# Changing a minibinder against an SDR family oxidoreductase

The target is an SDR family NAD(P)-dependent oxidoreductase from Pseudomonadota.

Target sequence: MGKRCAIFGASGGIGSALVRSLAGRGDVDRVYAAARKPGAEGDDRIRPVPMDLGDEASIADAAADMAADGPLDLVIVASGLLQREPDVAPEKSWRAIDAAAMAEVFRVNTIGPALVGKHVLEHLNTGGRPVFAAISARVGSVEDNRLGGWHSYRASKAALNQIMRNFAIELGRRNKAAIAVSLHPGTVDTSLSEPFQSGVPEGKLFTPDYSAQCLLSVIDGLEAKDNGGFFAWDGKPIPF

Starting binder sequence: GDDDEDLEFFEEEFENEEALALAVDELNILAGDMPDEEEFKELIEELREAKTAKERAKIYLELWDAYRNAVGNY

A model of the two together, with the target as the first chain:
């Protein structure tokens, strides 16, 4: 009777926090933690599932493995790439655009989540209120963009938002219970694991655990009218 | 290095008062995401009040670095 949840990108900061938070809930029976190296067991409800977003066959295999036990109630794609030494960095101006770096950002931020949806959406529960969510970004909003820059990242998250809208429209015809949404997790600073809070208001400490709790609260409050939306961690809508 | 090229680019951009106003607008939207929001807003105000394009570019790039460092990877 409890929810069956899947986190793609479960080894990342937000992904691992989502797994921990879900596993601690009384209304959750299973959390599939999908990642390249999904980590050690420690809770019987957490099931590690090897999967590489750059390898579609591994995504298909993971989806089939998860679905073998029953339909999924929550799927979150928690992957994201802003920067990676030595060859991926957010662009300060158009002069910094590099085609190979841009392709890699799209591969992680756009194509990976699209392929997860391709293999997972048919396995969403047809009762209750299943949710397919992808971690997007506020800076992916075209309407709010005044600053420019970050060409690859902004574009990849805008493209993700469009794909999520398509999934929502298709689900509206094929599985009326289901909701597909894009979510902005806020700024998450993994360096704040140290005991430092001087000068920072307590409501602004964006740990991975806090972000995950906020995102799950948003998800818990979703209704059918929210299908295809784009929301921040605080529940407020973000314009496309 | 590459910082000199970025500074020259934004120095040219911020000769335009409308470009400055647009940058300030989005930075204020982004400020709500920052853990050190009040310090970030103080720097935005310094940007808005800066008198030269060179000073505008320097402050803008400082704001850019602060937000980039806060976002991280997911």
């Amino acid at each position: 009777m409890g929810k069956r949840c899947a986190i793609f990108g479960a080894s990342g900061g937000i992904g691992s926090a989502l797994v921990r938070s879900l596993a601690g809930r009384g209304d959750v029976d299973r959390v599939y933690a999908a990642a390249r190296k999904p980590g050690a067991e420690g809770d019987d409800r957490i099931r590690p599932v090897p999967m590489d977003l750059g390898d579609e066959a591994s995504i298909a295999d993971a989806a089939a493995d998860m679905a073998a036990d029953g339909p999924l109630d929550l799927v979150i794609v928690a992957s994201g790439l802003l920067q990676r030494e030595p060859d991926v960095a957010p662009e300060k101006s158009w002069r910094a655009i590099d085609a190979a770096a841009m392709a890699e950002v799209f591969r992680v931020n756009t194509i990976g989540p699209a392929l997860v949806g391709k293999h997972v959406l048919e396995h969403l529960n047809t009762g209750g209120r299943p949710v397919f969510a992808a971690i997007s970004a506020r800076v992916g909003s075209v309407e709010d963009n005044r600053l420019g820059g970050w060409h690859s990242y902004r574009a990849s998250k805008a493209a993700l938002n469009q794909i999520m809208r398509n999934f929502a429209i298709e689900l509206g015809r094929r599985n009326k219970a289901a909701i597909a949404v894009s979510l902005h997790p806020g700024t998450v600073d993994t360096s704040l694991s140290e005991p430092f809070q001087s000068g920072v208001p307590e409501g602004k400490l964006f740990t991975p655990d806090y972000s995950a709790q906020c995102l799950l609260s948003v998800i818990d409050g979703l209704e059918a009218k929210d299908n295809g939306g784009f929301f921040a961690w605080d529940g407020k809508p973000i314009p496309f | 290095g590459d910082d000199d090229e970025d500074l020259e680019f934004f120095e040219e951009e911020f000769e335009n008062e409308e470009a400055l106003a647009l940058a300030v607008d989005e930075l204020n939207i982004l400020a709500g995401d920052m853990p050190d929001e009040e310090e970030f807003k103080e720097l935005i105000e310094e940007l808005r009040e800066a008198k030269t394009a060179k000073e505008r570019a320097k402050i803008y790039l400082e704001l850019w670095d602060a937000y980039r460092n806060a976002v991280g990877n997911y």

All structures and binding outcomes here come from computation, and none has been measured.

1. Predicted binding after Glu5Tyr/Glu26Asp/Val71Gly is worse than that of the starting sequence, which remains the parent. The mutant cannot be placed reliably on the target. In the parent, Glu26 hydrogen-bonds to the backbone of the target's Arg146 and Leu147 and forms a salt bridge with Arg154. Val71 rests against the target's Leu82 and Trp150, while Glu5 only grazes Arg95. Aspartate may be too short and glycine removes a hydrophobic side chain, but their effects cannot be separated.

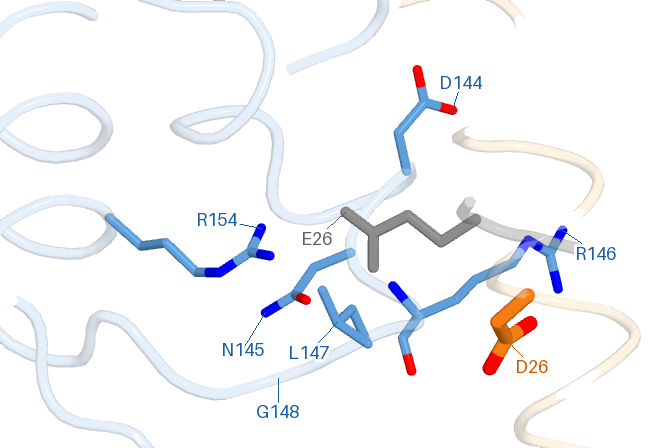
Glu26Asp near the target's Arg146, Leu147 and Arg154, with the old side chain in gray, the new one in orange and target residues in blue. Only one of the repeated predictions is pictured each time, with dashes for its possible hydrogen bonds; a bond that most other predictions lack is treated as absent in the text.

2. The Asp6Asn/Asn73Leu mutation compromises predicted affinity and leaves the pose uncertain. The parent's Asp6, in helix 1, pairs with the target's Lys92, and its Asn73, in helix 4, hydrogen-bonds to the backbone of the target's Leu82 and Gln83. One change removes a charge and the other a polar amide, so either could be responsible.

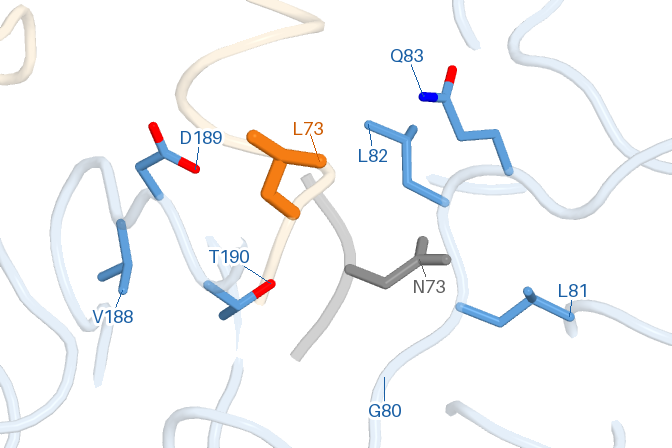
Asn73Leu beside the target's Leu82, Gln83 and Asp189.

3. Should the binder carry Trp64Met/Arg68Trp/Tyr74Gln, its affinity is expected to rise. In helix 4, Trp68 keeps the arginine's hydrogen bond to the target's Gln83 and its packing against Pro90 and Trp150, and also reaches Leu82 and Tyr153. Met64 still touches the target's Lys92 and Trp150, while terminal Gln74 retains only Ile14 from the tyrosine's broad footprint. A large ring plausibly suits the hydrophobic patch around position 68, though no change is tested alone. This becomes the parent sequence.

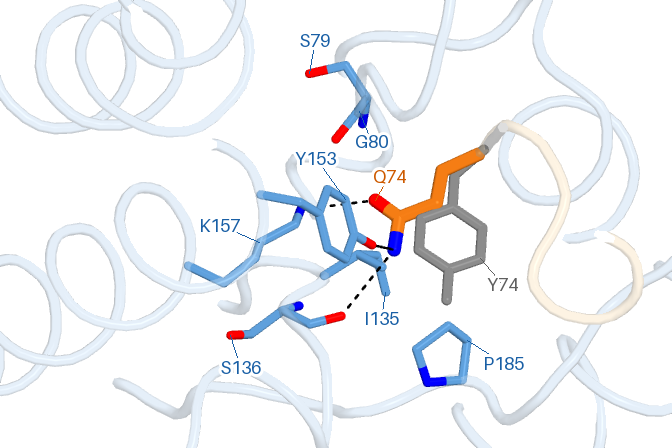
Tyr74Gln with the target's Gly80, Ile135 and Pro185.

4. Modelled binding after Glu26Leu is worse than that of the parent sequence, and no dependable pose emerges. This change isolates the helix 2 glutamate. Leucine offers bulk but can neither accept hydrogen bonds from the backbone of the target's Arg146 and Leu147 nor balance the charge of Arg154, which suggests that the carboxylate is an anchor.

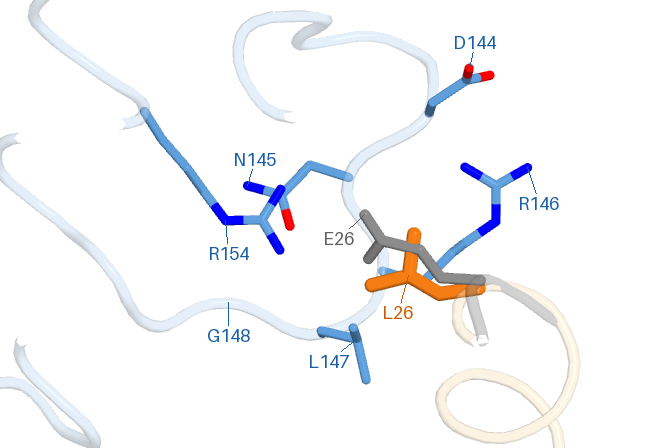
Glu26Leu laid onto the parent's pose, near the target's Arg146, Leu147 and Arg154.

5. The Leu27Phe mutation boosts predicted affinity for the target. Both side chains lie against the target's Leu147, and the larger ring may cover that greasy residue more fully from helix 2. The binder's Trp68 also gains packing against the target's Gln83. Phe27 joins the parent sequence.

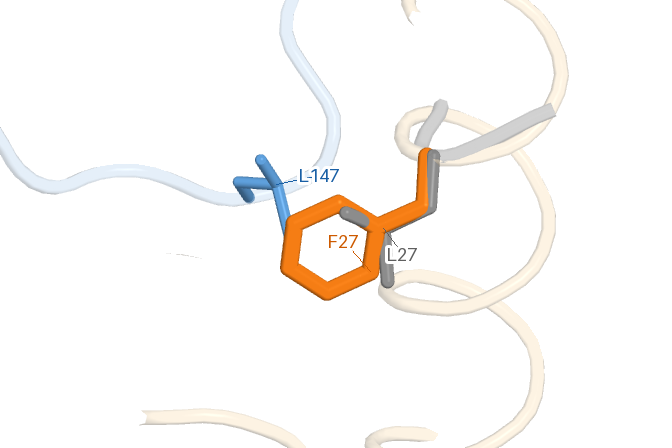
Leu27Phe next to the target's Leu147.

6. With Ile29Pro/Met34Glu, the binder's affinity is predicted to fall sharply, and its placement becomes unreliable. The parent's Ile29 leans on the target's Asp144, while Met34, in the following loop, brushes Thr187. Proline lacks the backbone NH that a helix needs, so it may distort the helix carrying Glu26, although the new charge at position 34 could also contribute.

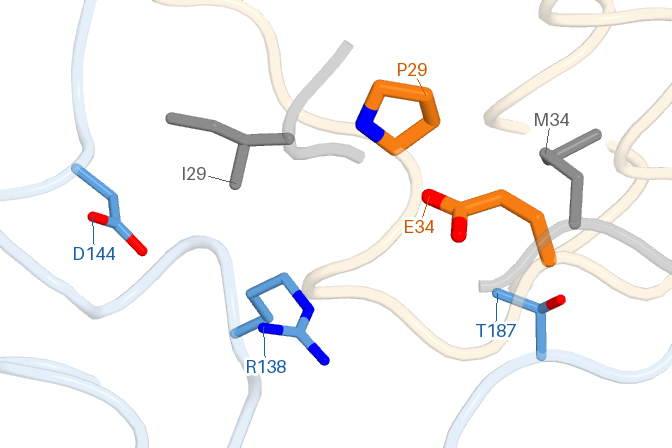
Ile29Pro/Met34Glu laid onto the parent's pose, near the target's Arg138, Asp144 and Thr187.

7. Computed binding after Gly72Ala is far worse than that of the parent sequence. Either residue makes only glancing contact with the target's Leu82, so the local contacts explain little. The pose shifts, however, and the binder's Leu22, Ile29 and Leu30 lose the target's Arg146, Asp144 and Arg138, respectively. Perhaps the end of helix 4 needs glycine's small size or backbone freedom.

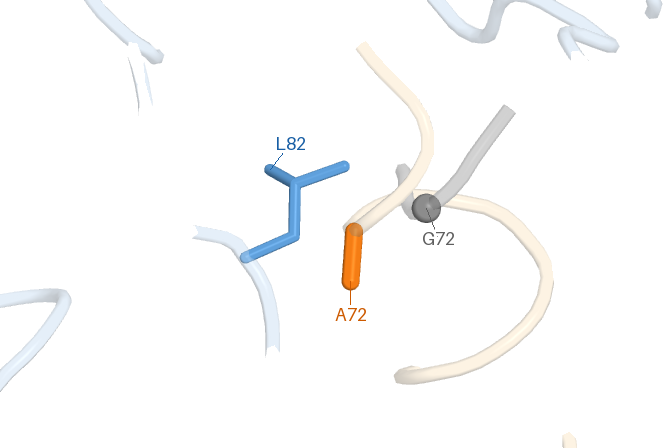
Gly72Ala beside the target's Leu82.

8. The Glu39Gln mutation leaves predicted affinity about where it was. Neither side chain has a lasting target contact from this spot in helix 3, so the charge seems dispensable. Elsewhere, the binder's Gln74 trades a hydrogen bond to the backbone of the target's Gly186 for one to Gly13. The parent sequence is kept.

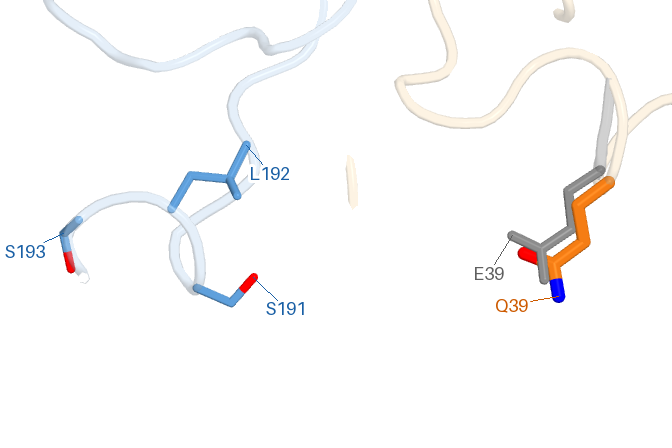
Glu39Gln with the target's Ser191, Leu192 and Ser193.

9. Should the binder carry Phe27Leu/Val71Met, its affinity is expected to hold steady. Going back to leucine loses steady contact with the target's Leu147, while Met71 sits against Leu82 as valine does. Since Phe27 helps on its own, methionine may be offsetting its loss, but that is an inference. Neither change is carried forward.

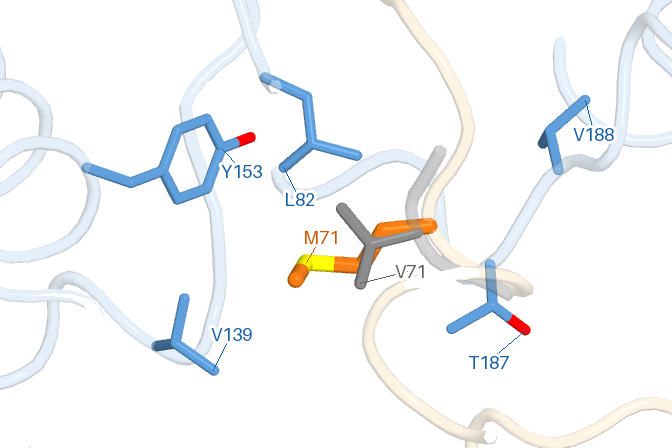
Val71Met among the target's Leu82, Tyr153 and Thr187.

10. Predicted binding after Phe40Tyr/Leu43Phe/Val71Ala is far worse than that of the parent sequence, with no trustworthy pose. Phe40 and Leu43, in helix 3, have no stable contact with the target, so enlarging them might disturb the binder's own fold. Alanine at position 71 also offers less surface to the target's Leu82. The blame cannot be assigned to any one change.

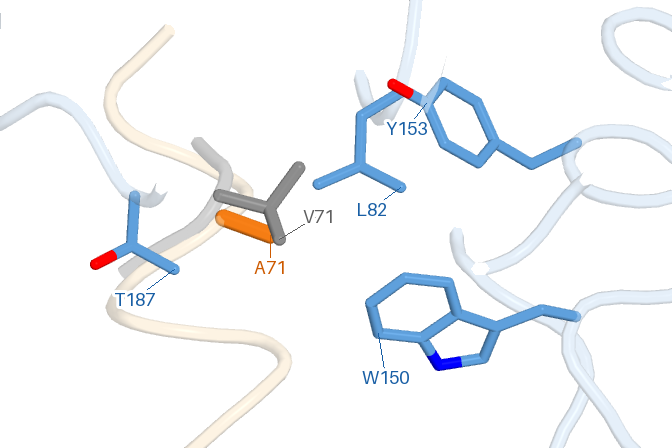
Val71Ala near the target's Leu82, Trp150 and Thr187.

11. The Glu5Arg/Glu26Trp mutation severely compromises predicted affinity, and the binder finds no convincing placement. Tryptophan removes the carboxylate that engages the target's Arg154 and the Arg146–Leu147 backbone, and puts a bulky ring in that polar site. Arg5 may add repulsion from the target's Arg95, which Glu5 only skims.

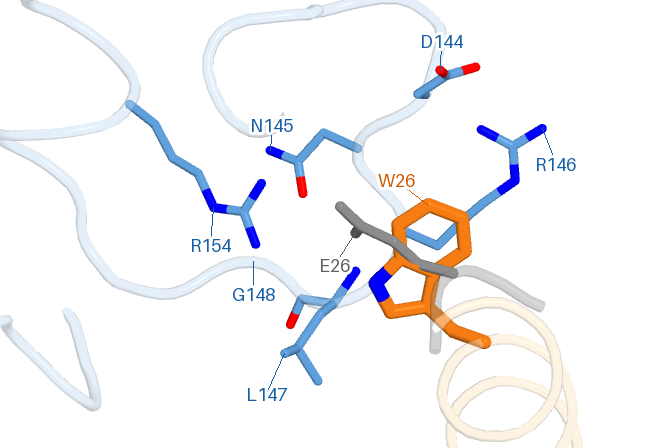
Glu26Trp near the target's Arg146, Leu147 and Arg154.

12. With Asp25Glu/Val71Leu, the binder's affinity is predicted to rise. Asp25 simply touches the target's Arg146, whereas the longer Glu25 forms a salt bridge with it. Leu71 keeps the target's Leu82 and extends to Thr187. Elsewhere, the binder's Glu5 pairs with the target's Arg95, and its Asp33 hydrogen-bonds to Trp233. Extra reach could help at either changed position, and both changes enter the parent sequence.

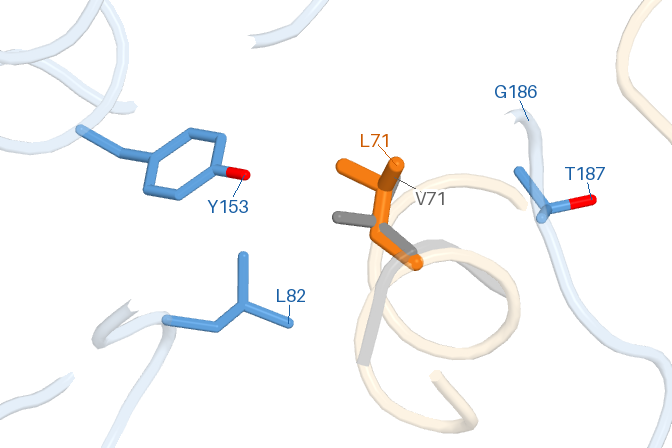
Val71Leu among the target's Leu82, Tyr153 and Thr187.

13. Modelled binding after Tyr60Val is better than that of the parent sequence. The contacts do not readily explain this: Tyr60 lies against the target's Leu147 and hydrogen-bonds to its backbone, while valine hardly reaches it. The binder's Met64 gains packing against the target's Lys92, and its Asp6 loses a salt bridge to Arg95. A smaller residue may let helix 4 settle differently. Val60 is carried forward.

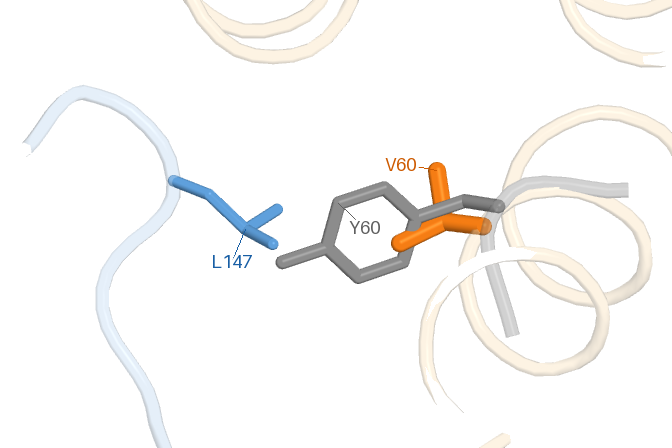
Tyr60Val next to the target's Leu147.

14. The Glu39Gln/Glu42Ala mutation has little effect on predicted affinity. Neither helix 3 glutamate holds onto the target in the parent. Gln39 now brushes the target's Phe196, Ala42 stays clear, and the binder's Pro35 meets the target's Asp189. These peripheral contacts appear to add little, and the parent sequence stays.

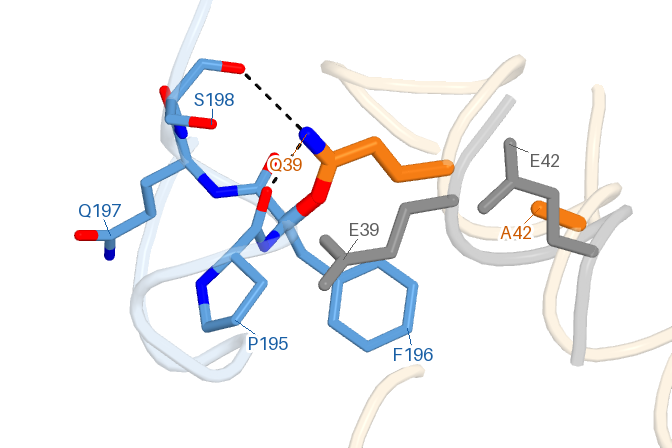
Glu39Gln/Glu42Ala near the target's Pro195, Phe196 and Gln197.

15. Should the binder carry Asp36Asn, its affinity is expected to stay much the same. This loop position makes no consistent target contact as either acid or amide, which probably explains the tolerance. The change is not kept.

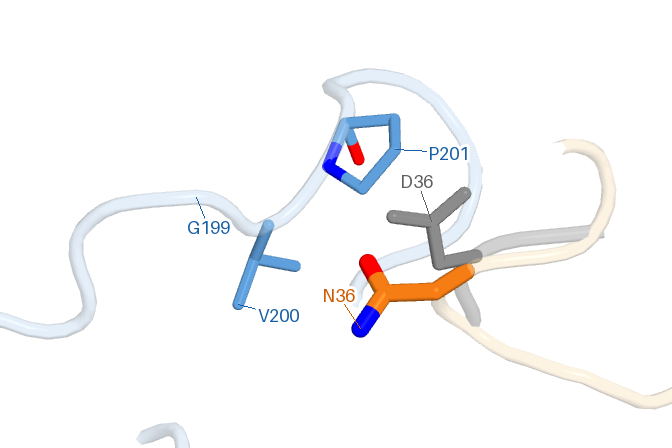
Asp36Asn with the target's Gly199, Val200 and Pro201.

16. Predicted binding after Glu42Ala alone is on par with that of the parent sequence. Position 42 remains away from the target, and alanine generally fits well in a helix. A salt bridge appears between the binder's Glu37 and the target's Lys204 without evident benefit, and the parent is retained.

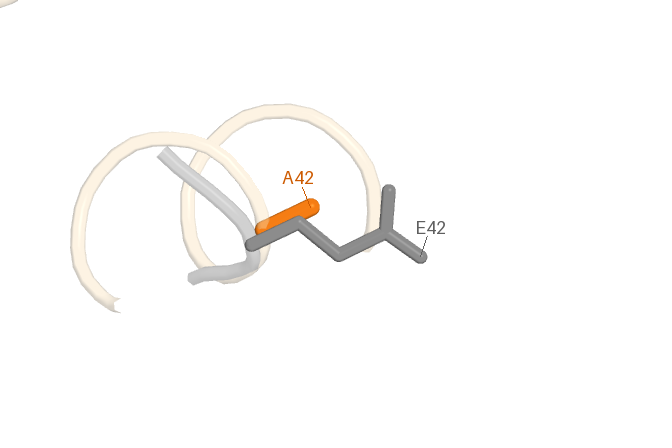
Glu42Ala, with no target residue close enough to be drawn.

17. The Asp36Asn/Glu39Gln mutation spares predicted affinity for the target. Where the acids have no steady partners, Asn36 now rests on the target's Leu192 and Gln39 on Phe196. Polar amides may gain little from such hydrophobic neighbors, and the parent sequence stands.

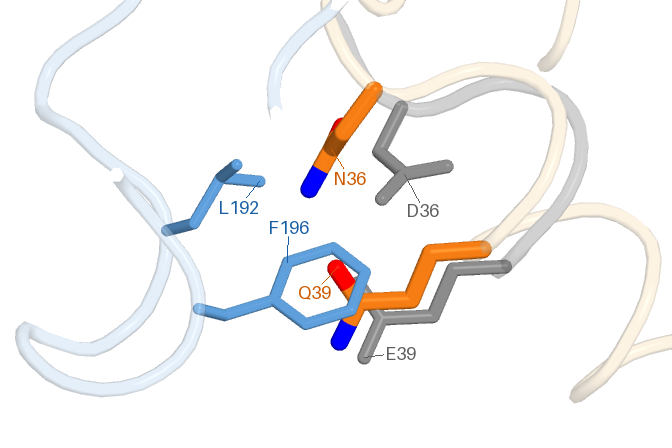
Asp36Asn/Glu39Gln beside the target's Leu192 and Phe196.

18. With Gly32Pro, the binder's affinity is predicted to hold steady. Gly32 only grazes the target's Trp233, while Pro32 makes a backbone hydrogen bond to Lys204, which also pairs with the binder's Glu37. Proline may be tolerated because this position lies near the end of helix 2. The change is not adopted.

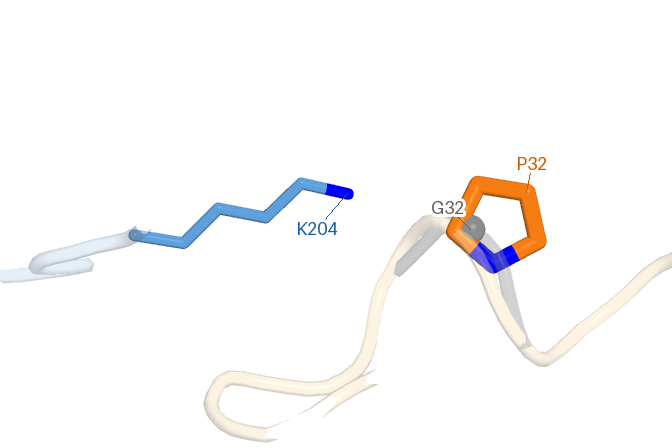
Gly32Pro next to the target's Lys204.

The best design overall is mutant 13, which carries Asp25Glu/Leu27Phe/Tyr60Val/Trp64Met/Arg68Trp/Val71Leu/Tyr74Gln. It is predicted to bind far better than the starting sequence, and its interface is modelled with confidence.

Final binder sequence: GDDDEDLEFFEEEFENEEALALAVEEFNILAGDMPDEEEFKELIEELREAKTAKERAKIVLELMDAYWNALGNQ

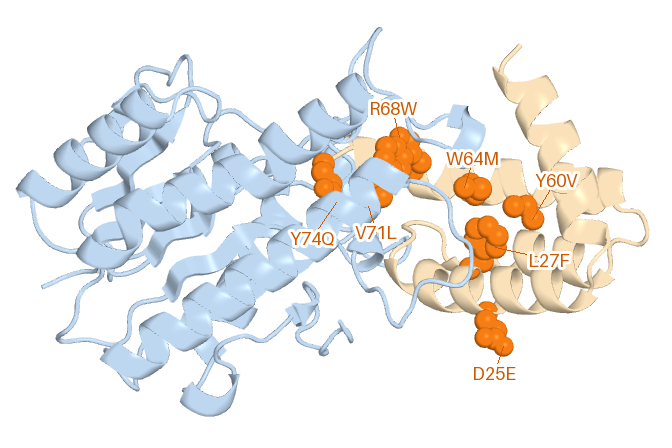
The final complex, with the target in pale blue, the binder in pale orange and side chains that differ from the start as orange spheres.

For this target, the predictions favor acids on helix 2 facing the target's arginines. Glu26 has the clearest support, engaging Arg154 and the Arg146–Leu147 backbone, and every mutant replacing it fares worse. Glu25 pairs with the target's Arg146, and Asp33, never varied, with Arg138. Beside them, an aromatic Phe27 is favored against the target's Leu147.

On helix 4, the predictions favor hydrophobic side chains around the target's Leu82, Pro90, Trp150 and Tyr153. Met64, Tyr67, Trp68 and Leu71 supply these, although the new residues among them are only tested in combination. Valine is preferred to tyrosine at position 60. Helix 1 completes the interface, with Phe9 and Phe10 against the target's Lys92–Arg95 stretch and Glu5 paired with Arg95.

The predictions argue against losing Glu26 or replacing Gly72, even with alanine. With less certainty, they disfavor proline in the middle of helix 2, very small residues at position 71, and giving up Asp6 and Asn73 together. The changes tried at positions 32, 36, 39 and 42 are tolerated but offer no clear predicted gain.